Side-chain replacements in a minibinder against a PadR family regulator

The target was a DNA-binding PadR family transcriptional regulator from Pseudonocardia.

Target sequence: MRPPDRSTLDLLLLGAVHDAPGDGAAVRDAVLDRSGGALALSAGPVYRALHRLERNRLVRRPAGSRGYRLTPGGERVLRSRTREFEAHVRAVRAVLPGGGVTSGAGAAADRAGRARGSGPPRSDRTPR

Starting binder sequence: SEEERELRLDFAYAKEEANAVLKEREGVDPALVEEIESLVRQIEGAEVGSEEYKRLLARLQEALRKAMDQLDEEEDRQEEEGGEEENQ

Predicted starting complex, target first:
């Protein structure tokens, strides 16, 4: 798979830091794991992107810590950029053969599931 | 000790950052590259937890920050001048 451009890389790392705060190696591993092995990012681009995100105050490392955390600004950017990315994917899929049907079916199924299956949270052994 | 373990981990991470910077050394001031390489060697020879170790590690971290800023500035210039081709 081609390496992501800077914009997509930054979004991936914001998401990874949000879900698995940690150092650059942990962030890299989280991207690999959560993508099912599809996004094996090189270390250099990840470290540079985390530096850039920290310089822009979207992530921070508390007092000499190696662990990255999202700032409130980073949380806002993550939400906004995620919405933009999802809208972009929907638009592209609508042009491609069969892609728009897949997107619409997923959204409809979600809404139908919510209406019918609203119950207590399932018993999970793996809190996320 | 706990502090010494954390300092070893801090240095291990800084070495990974240094390796990444050195793979892109063409975009970094050569004097800064030499400083980074020298600091890594000096830290490897210093006693973990000593005042010298901590001071050298802080200098290495600062040098890496500067090197990454230089790489970012070069990448920004390339994007302004050439434009980035959007993949599909």
């Amino acid at each position: 798979m081609r390496p992501p451009d800077r914009s997509t890389l930054d979004l991936l790392l914001l998401g990874a830091v949000h879900d698995a705060p940690g150092d650059g190696a942990a962030v890299r591993d989280a991207v690999l794991d959560r993508s099912g092995g599809a996004l094996a990012l090189s270390a250099g681009p990840v470290y540079r992107a985390l530096h850039r995100l920290e310089r822009n105050r979207l992530v921070r490392r508390p007092a000499g810590s190696r662990g990255y955390r999202l700032t409130p600004g980073g949380e806002r950017v993550l939400r906004s950029r995620t919405r933009e990315f999802e809208a972009h994917v929907r638009a592209v899929r609508a042009v491609l053969p069969g892609g728009g049907v897949t997107s619409g079916a997923g959204a409809a199924a979600d809404r139908a599931g919510r209406a019918r299956g609203s119950g207590p949270p399932r018993s999970d052994r793996t809190p996320r | 000790s706990e502090e010494e373990r954390e300092l070893r981990l801090d240095f291990a991470y800084a070495k990974e950052e240094a390796n990444a910077v050195l793979k892109e050394r063409e975009g970094v001031d050569p004097a800064l590259v030499e400083e980074i390489e020298s600091l890594v060697r000096q830290i490897e020879g210093a006693e973990v937890g000593s005042e010298e170790y901590k001071r050298l590690l802080a200098r290495l971290q600062e040098a890496l920050r500067k090197a990454m800023d230089q790489l970012d500035e070069e990448e920004d210039r390339q994007e302004e001048e050439g434009g980035e081709e959007e993949n599909q």

All structures and binding outcomes here were estimated by computation, and none was measured.

With serine in place of Asp10 and phenylalanine in place of Ala20, both in the binder's first helix, the predicted interface became far weaker. Asp10 had formed a salt bridge with the target's Arg66, while Ala20 had just grazed target Gly44 and Tyr47. The mutant could not be placed reliably, so the lost charge and crowding by the ring both remained possible causes.

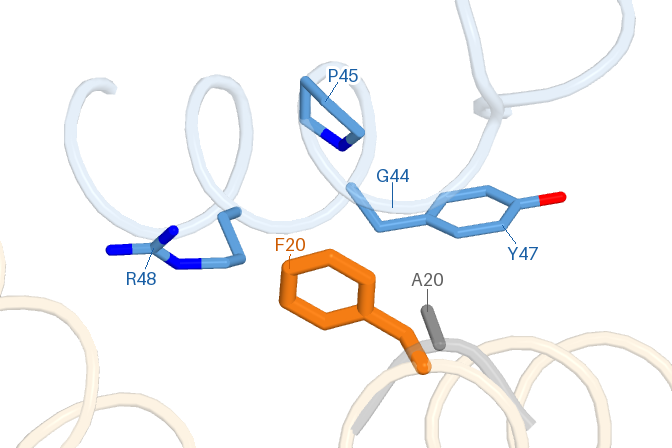
Phenylalanine (orange) in place of Ala20 (gray), overlaid on the earlier design's pose, with target Gly44, Pro45, Tyr47 and Arg48 in blue. Only one of the repeated predictions is pictured each time, with dashes for its possible hydrogen bonds; the text follows the consensus of the predictions, so the two can differ.

When aspartate was put in place of Glu16 in the starting binder's first helix, predicted binding went down. Glu16 had rested against the target's Tyr47. A shorter side chain may have reached it less well in this setting, but there was no dependable model of the complex to check.

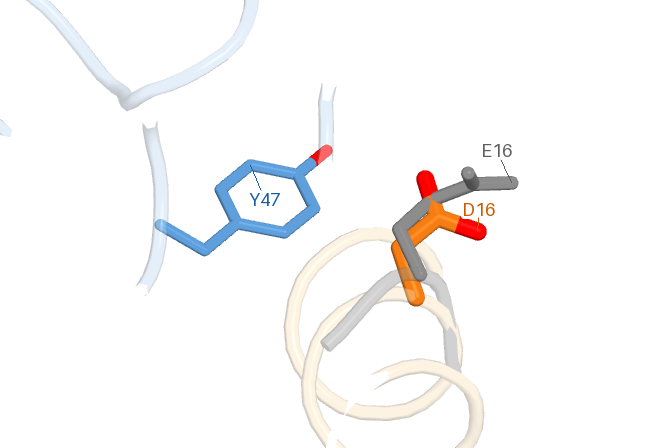
Aspartate in place of Glu16, beside target Tyr47.

Serine in place of Tyr13, also in the first helix, was a predicted improvement. The tyrosine had lain against target Asp23, Gly24 and Tyr47, whereas serine only brushed Asp23, Tyr47 and Arg66. Meanwhile, the binder's Glu16 gained a salt bridge to target Arg28 and a hydrogen bond to Tyr47, suggesting that removing the ring let the helix sit better. This mutant became the current lead.

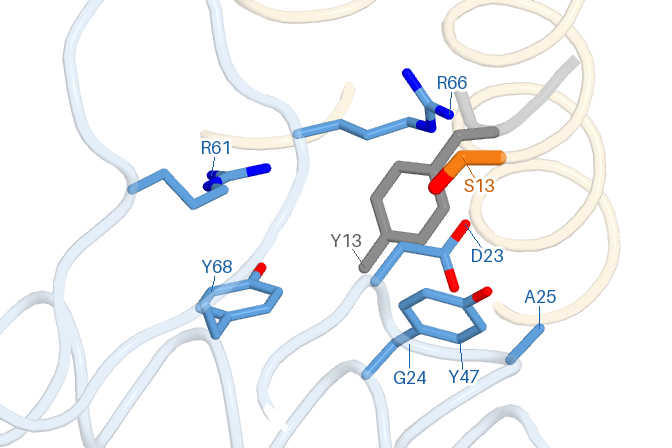
Serine in place of Tyr13, with target residues including Asp23, Gly24, Tyr47 and Arg66.

With leucine in place of Glu6 and isoleucine in place of Ala20, modelled binding appeared greatly diminished. In the current lead, Glu6 paired with target Arg66 from the start of the first helix, and Ala20 lightly touched target Ala43 and Gly44. No trustworthy pose emerged. Again, an acid facing Arg66 had been removed while position 20 grew, and the effects could not be separated.

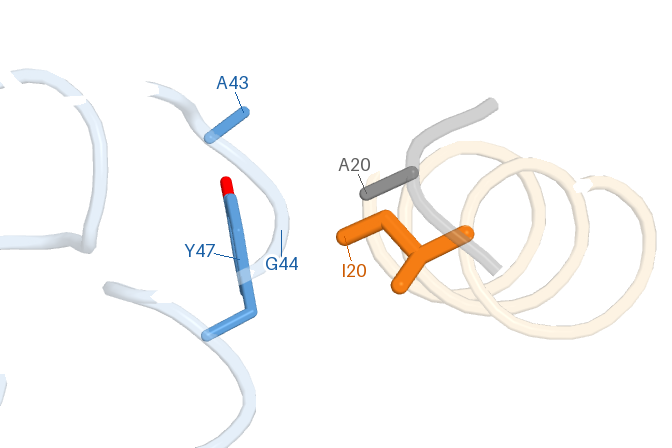
Isoleucine in place of Ala20, near target Ala43, Gly44 and Tyr47.

Once the binder took on valine in place of Asp72, in its third helix, its predicted engagement was greatly enhanced. The aspartate had made salt bridges to target Arg48 and Arg55, while valine nestled against Arg48, His51 and Arg52. Burying a charge costs favorable interactions with water, which those bridges may not have repaid.

Contacts also shifted elsewhere. Binder Ser13 gained a hydrogen bond to target Asp23, and binder Ala20 settled against target Ala43. The binder lost hydrogen bonds from Glu16 to Tyr47 and from Leu71 to Arg48, along with Glu75's salt bridge to target Arg6. The valine was carried forward.

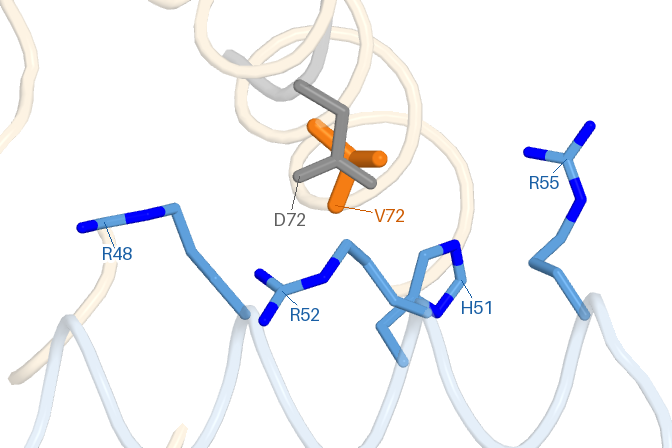
Valine in place of Asp72, among target Arg48, His51, Arg52 and Arg55.

Compared with the current lead, the mutant carrying aspartate in place of Glu16 and asparagine in place of Gln88 showed a gain in predicted affinity. Glu16 had by now only skimmed target Ala25 and Tyr47, but Asp16 packed against Tyr47 and hydrogen-bonded to it. Position 88, at the binder's tail, made no lasting contact either way. That pointed toward Asp16 without isolating it. Since the same replacement had hurt the starting binder, its effect probably depended on the surrounding sequence. Both replacements were kept.

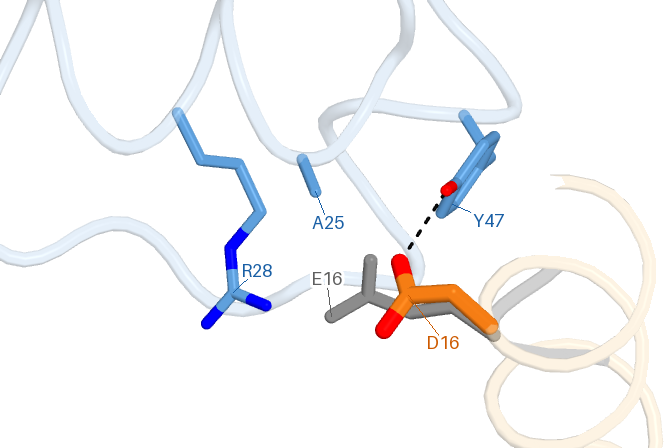
Aspartate in place of Glu16, with target Ala25, Arg28 and Tyr47.

With lysine in place of Glu79, late in the third helix, the predicted interface became neither stronger nor weaker. A glancing contact with target Arg6 gave way to like charges sitting close together, while binder Glu75 regained its salt bridge to Arg6, perhaps offsetting the repulsion. The current lead kept Glu79.

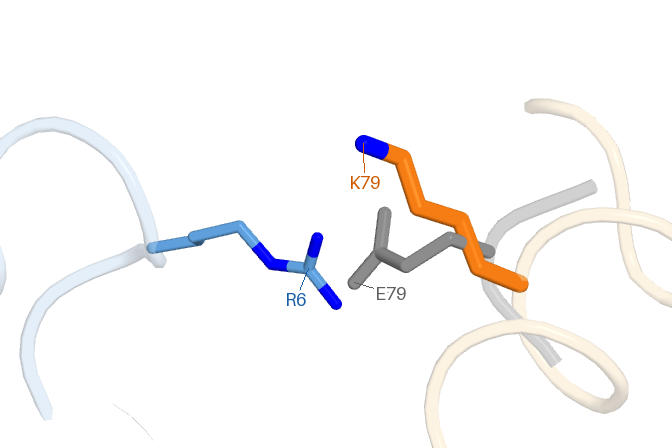
Lysine in place of Glu79, beside target Arg6.

When leucine went in place of Glu6 and glycine in place of Glu17, computed binding fell steeply. Leu6 lost the salt bridge to target Arg66 and found no stable partner, and Gly17 kept little of the packing against target Tyr47. Glycine may also have loosened the first helix. Both mutants containing Leu6 had fared badly, though neither tested it alone.

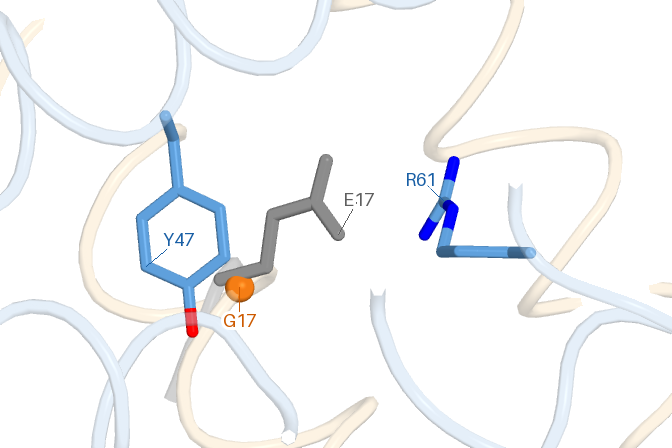
Glycine in place of Glu17, near target Tyr47 and Arg61.

Glutamine in place of Glu24, toward the end of the first helix, was predicted to be a wash and was not kept. The salt bridge to target Arg48 became a hydrogen bond, with added packing against target Gly44. A neutral polar group apparently served about as well as a charge.

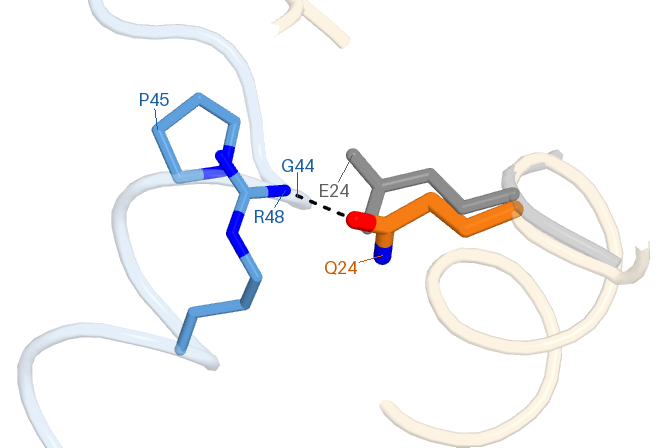
Glutamine in place of Glu24, with target Gly44, Pro45 and Arg48.

With lysine in place of Arg65 in the third helix, modelled binding appeared unaffected. Both side chains were long and positive, and both only grazed target His51, so there was probably little to gain or lose. Arg65 stayed.

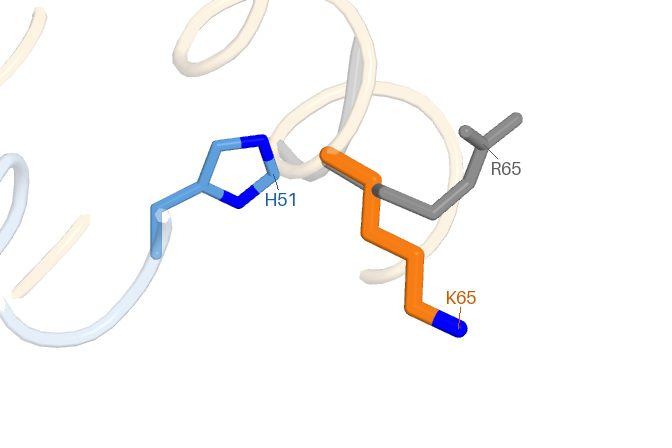
Lysine in place of Arg65, beside target His51.

When the binder took on methionine in place of Glu17, its predicted engagement was preserved. Methionine leaned on target Tyr47 as glutamate had, and binder Glu75 picked up a salt bridge to target Arg6. Position 17 seemed to contribute through its carbon chain more than its charge. The current lead was unchanged.

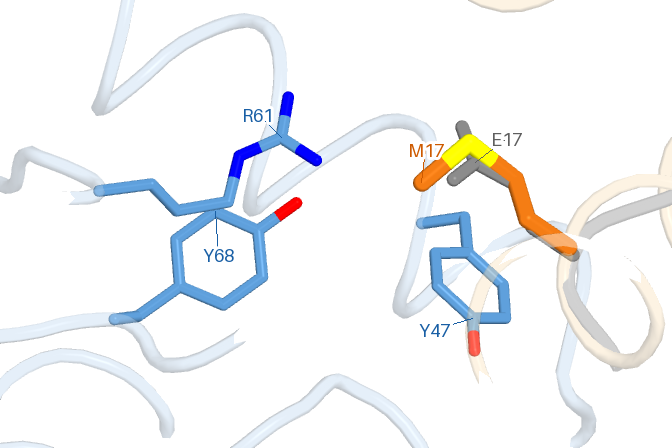
Methionine in place of Glu17, with target Tyr47, Arg61 and Tyr68.

Against the current lead, the mutant with aspartate in place of Ser13 showed a large loss of predicted affinity. Serine had hydrogen-bonded to target Asp23. Aspartate still touched Asp23 and Arg66, but traded that bond for a negative charge next to Asp23's own. Repulsion was the likely cause, even on a target surface rich in arginine.

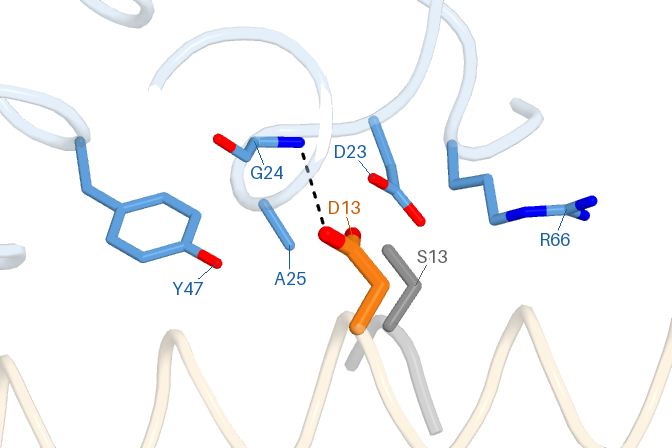
Aspartate in place of Ser13, with target Asp23, Gly24, Ala25, Tyr47 and Arg66.

With tryptophan in place of Ser13 and histidine in place of Arg65, the computed interface became much weaker. Tryptophan spread across target Asp23, Gly24, Tyr47 and Arg66 but lacked serine's hydrogen bond, while histidine made fuller contact with target His51. The earlier tyrosine result made bulk at position 13 the natural suspect, although His65 could have contributed.

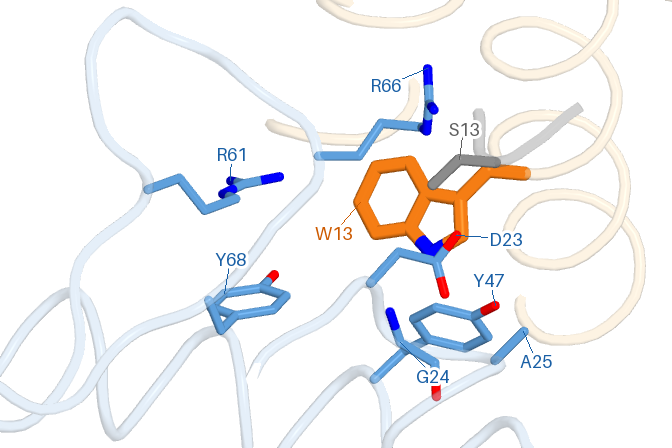
Tryptophan in place of Ser13, with target residues including Asp23, Gly24, Tyr47 and Arg66.

When glutamine went in place of Glu24 and asparagine in place of Val72, predicted binding stayed flat. Gln24 behaved as before, and binder Glu75 again paired with target Arg6. Asn72 gave up packing against target His51 and Arg52, but stayed against Arg48 and hydrogen-bonded to its backbone. Since Gln24 alone had made little difference, valine's earlier benefit may have come more from removing a charge than from adding a hydrophobic group. Neither replacement was adopted.

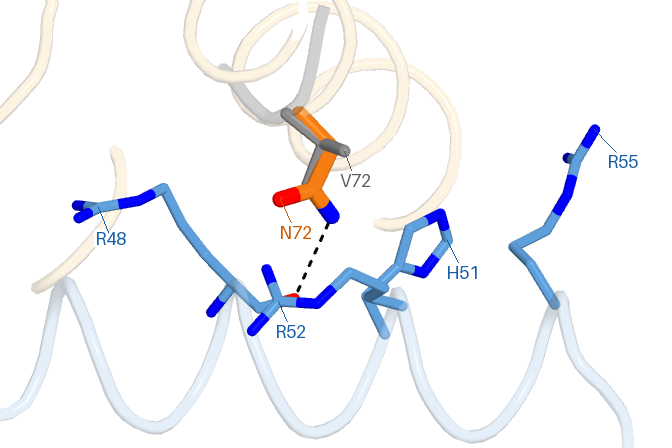
Asparagine in place of Val72, among target Arg48, His51, Arg52 and Arg55.

Glutamine in place of Arg65 together with serine in place of Met68 was a predicted setback. From the third helix, methionine had stretched across target Tyr47, Arg48 and His51, whereas serine reached only His51. Gln65 gained a hydrogen bond to that histidine, which plausibly failed to make up for the lost packing, though neither replacement was tried alone.

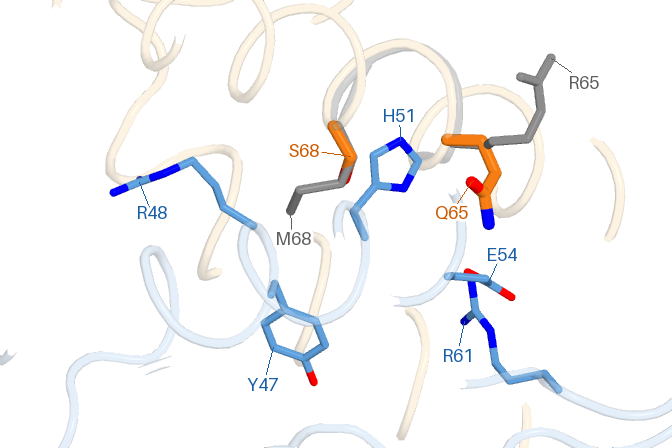
Serine in place of Met68 and glutamine in place of Arg65, with target Tyr47, Arg48, His51, Glu54 and Arg61.

With phenylalanine in place of Glu17 and arginine in place of Glu79, modelled binding appeared sharply reduced. Phe17 still lay against target Tyr47, Arg79 pressed a positive charge against target Arg6, and binder Glu75 gained a salt bridge to Arg6. The rigid ring or the repulsion might have mattered, but Lys79 had been tolerated, and the contacts did not explain so large a drop.

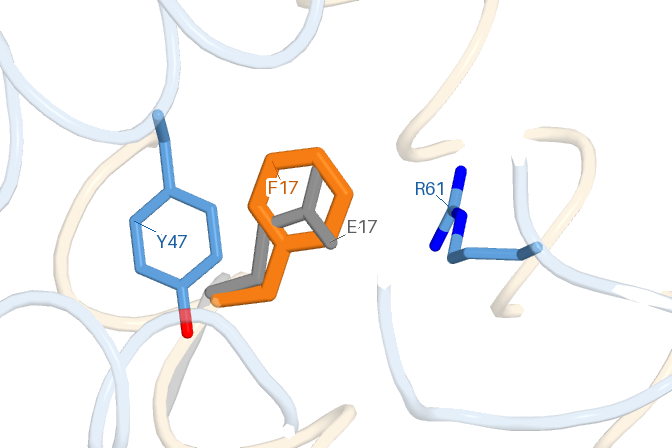
Phenylalanine in place of Glu17, near target Tyr47 and Arg61.

When the binder took on arginine in place of Glu17, its predicted engagement held steady. Arginine retained the packing against target Tyr47 and added a hydrogen bond to the target's Tyr68, but also approached the target's positive Arg61. Those effects may have cancelled, and Glu17 stayed.

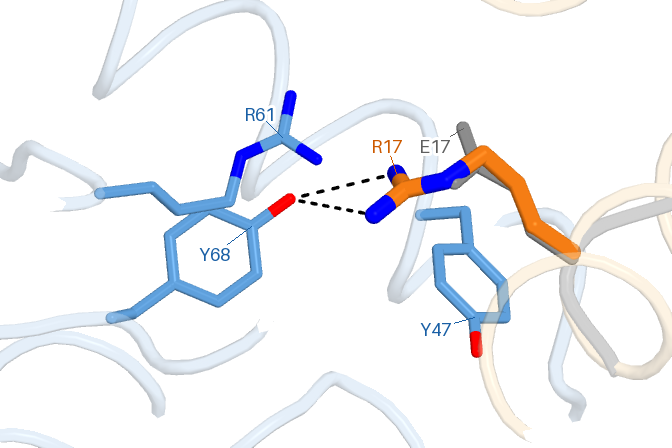
Arginine in place of Glu17, with target Tyr47, Arg61 and Tyr68.

The best design overall carried Ser13, Asp16, Val72 and Asn88. It had a confidently modelled interface and was predicted to bind far better than the starting binder.

Final binder sequence: SEEERELRLDFASAKDEANAVLKEREGVDPALVEEIESLVRQIEGAEVGSEEYKRLLARLQEALRKAMDQLVEEEDRQEEEGGEEENN

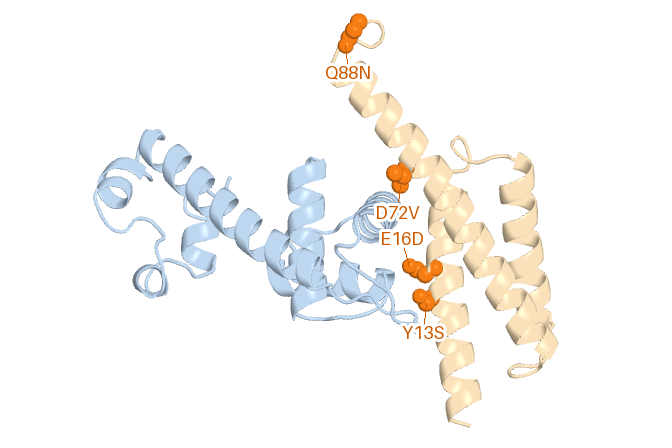
The whole final complex, with the target in pale blue, the binder in pale orange and the side chains that differ from the start as orange spheres.

In the binder's first helix, the predictions favored acids at positions 6 and 10 facing target Arg66 and a small residue at 20, although those positions were only changed in pairs. Position 13 did best with a small, neutral hydrogen-bonding side chain beside target Asp23, and designs with an acid or a large aromatic there did worse. Against target Tyr47, aspartate suited position 16 only in the later background, while position 17 accepted long, flexible side chains regardless of charge. Glycine and phenylalanine at 17 appeared only in poorly faring pairs. Position 24 could meet target Arg48 with an acid or an amide.

In the third helix, the predictions favored a long hydrophobic residue at 68, again on paired evidence, and an uncharged residue over aspartate at 72, despite the nearby arginines. Around these, the best binder kept Asp69 against target His51, Leu71 against Arg48, Glu75 against Arg48 and Arg52, and Asp76 against Arg6, though none of these was varied. Positions 65 and 79 both tolerated lysine. Overall, the predictions favored close packing around the target's Tyr47, Arg48 and His51, with acids reaching the flanking arginines but kept away from binder positions 13 and 72.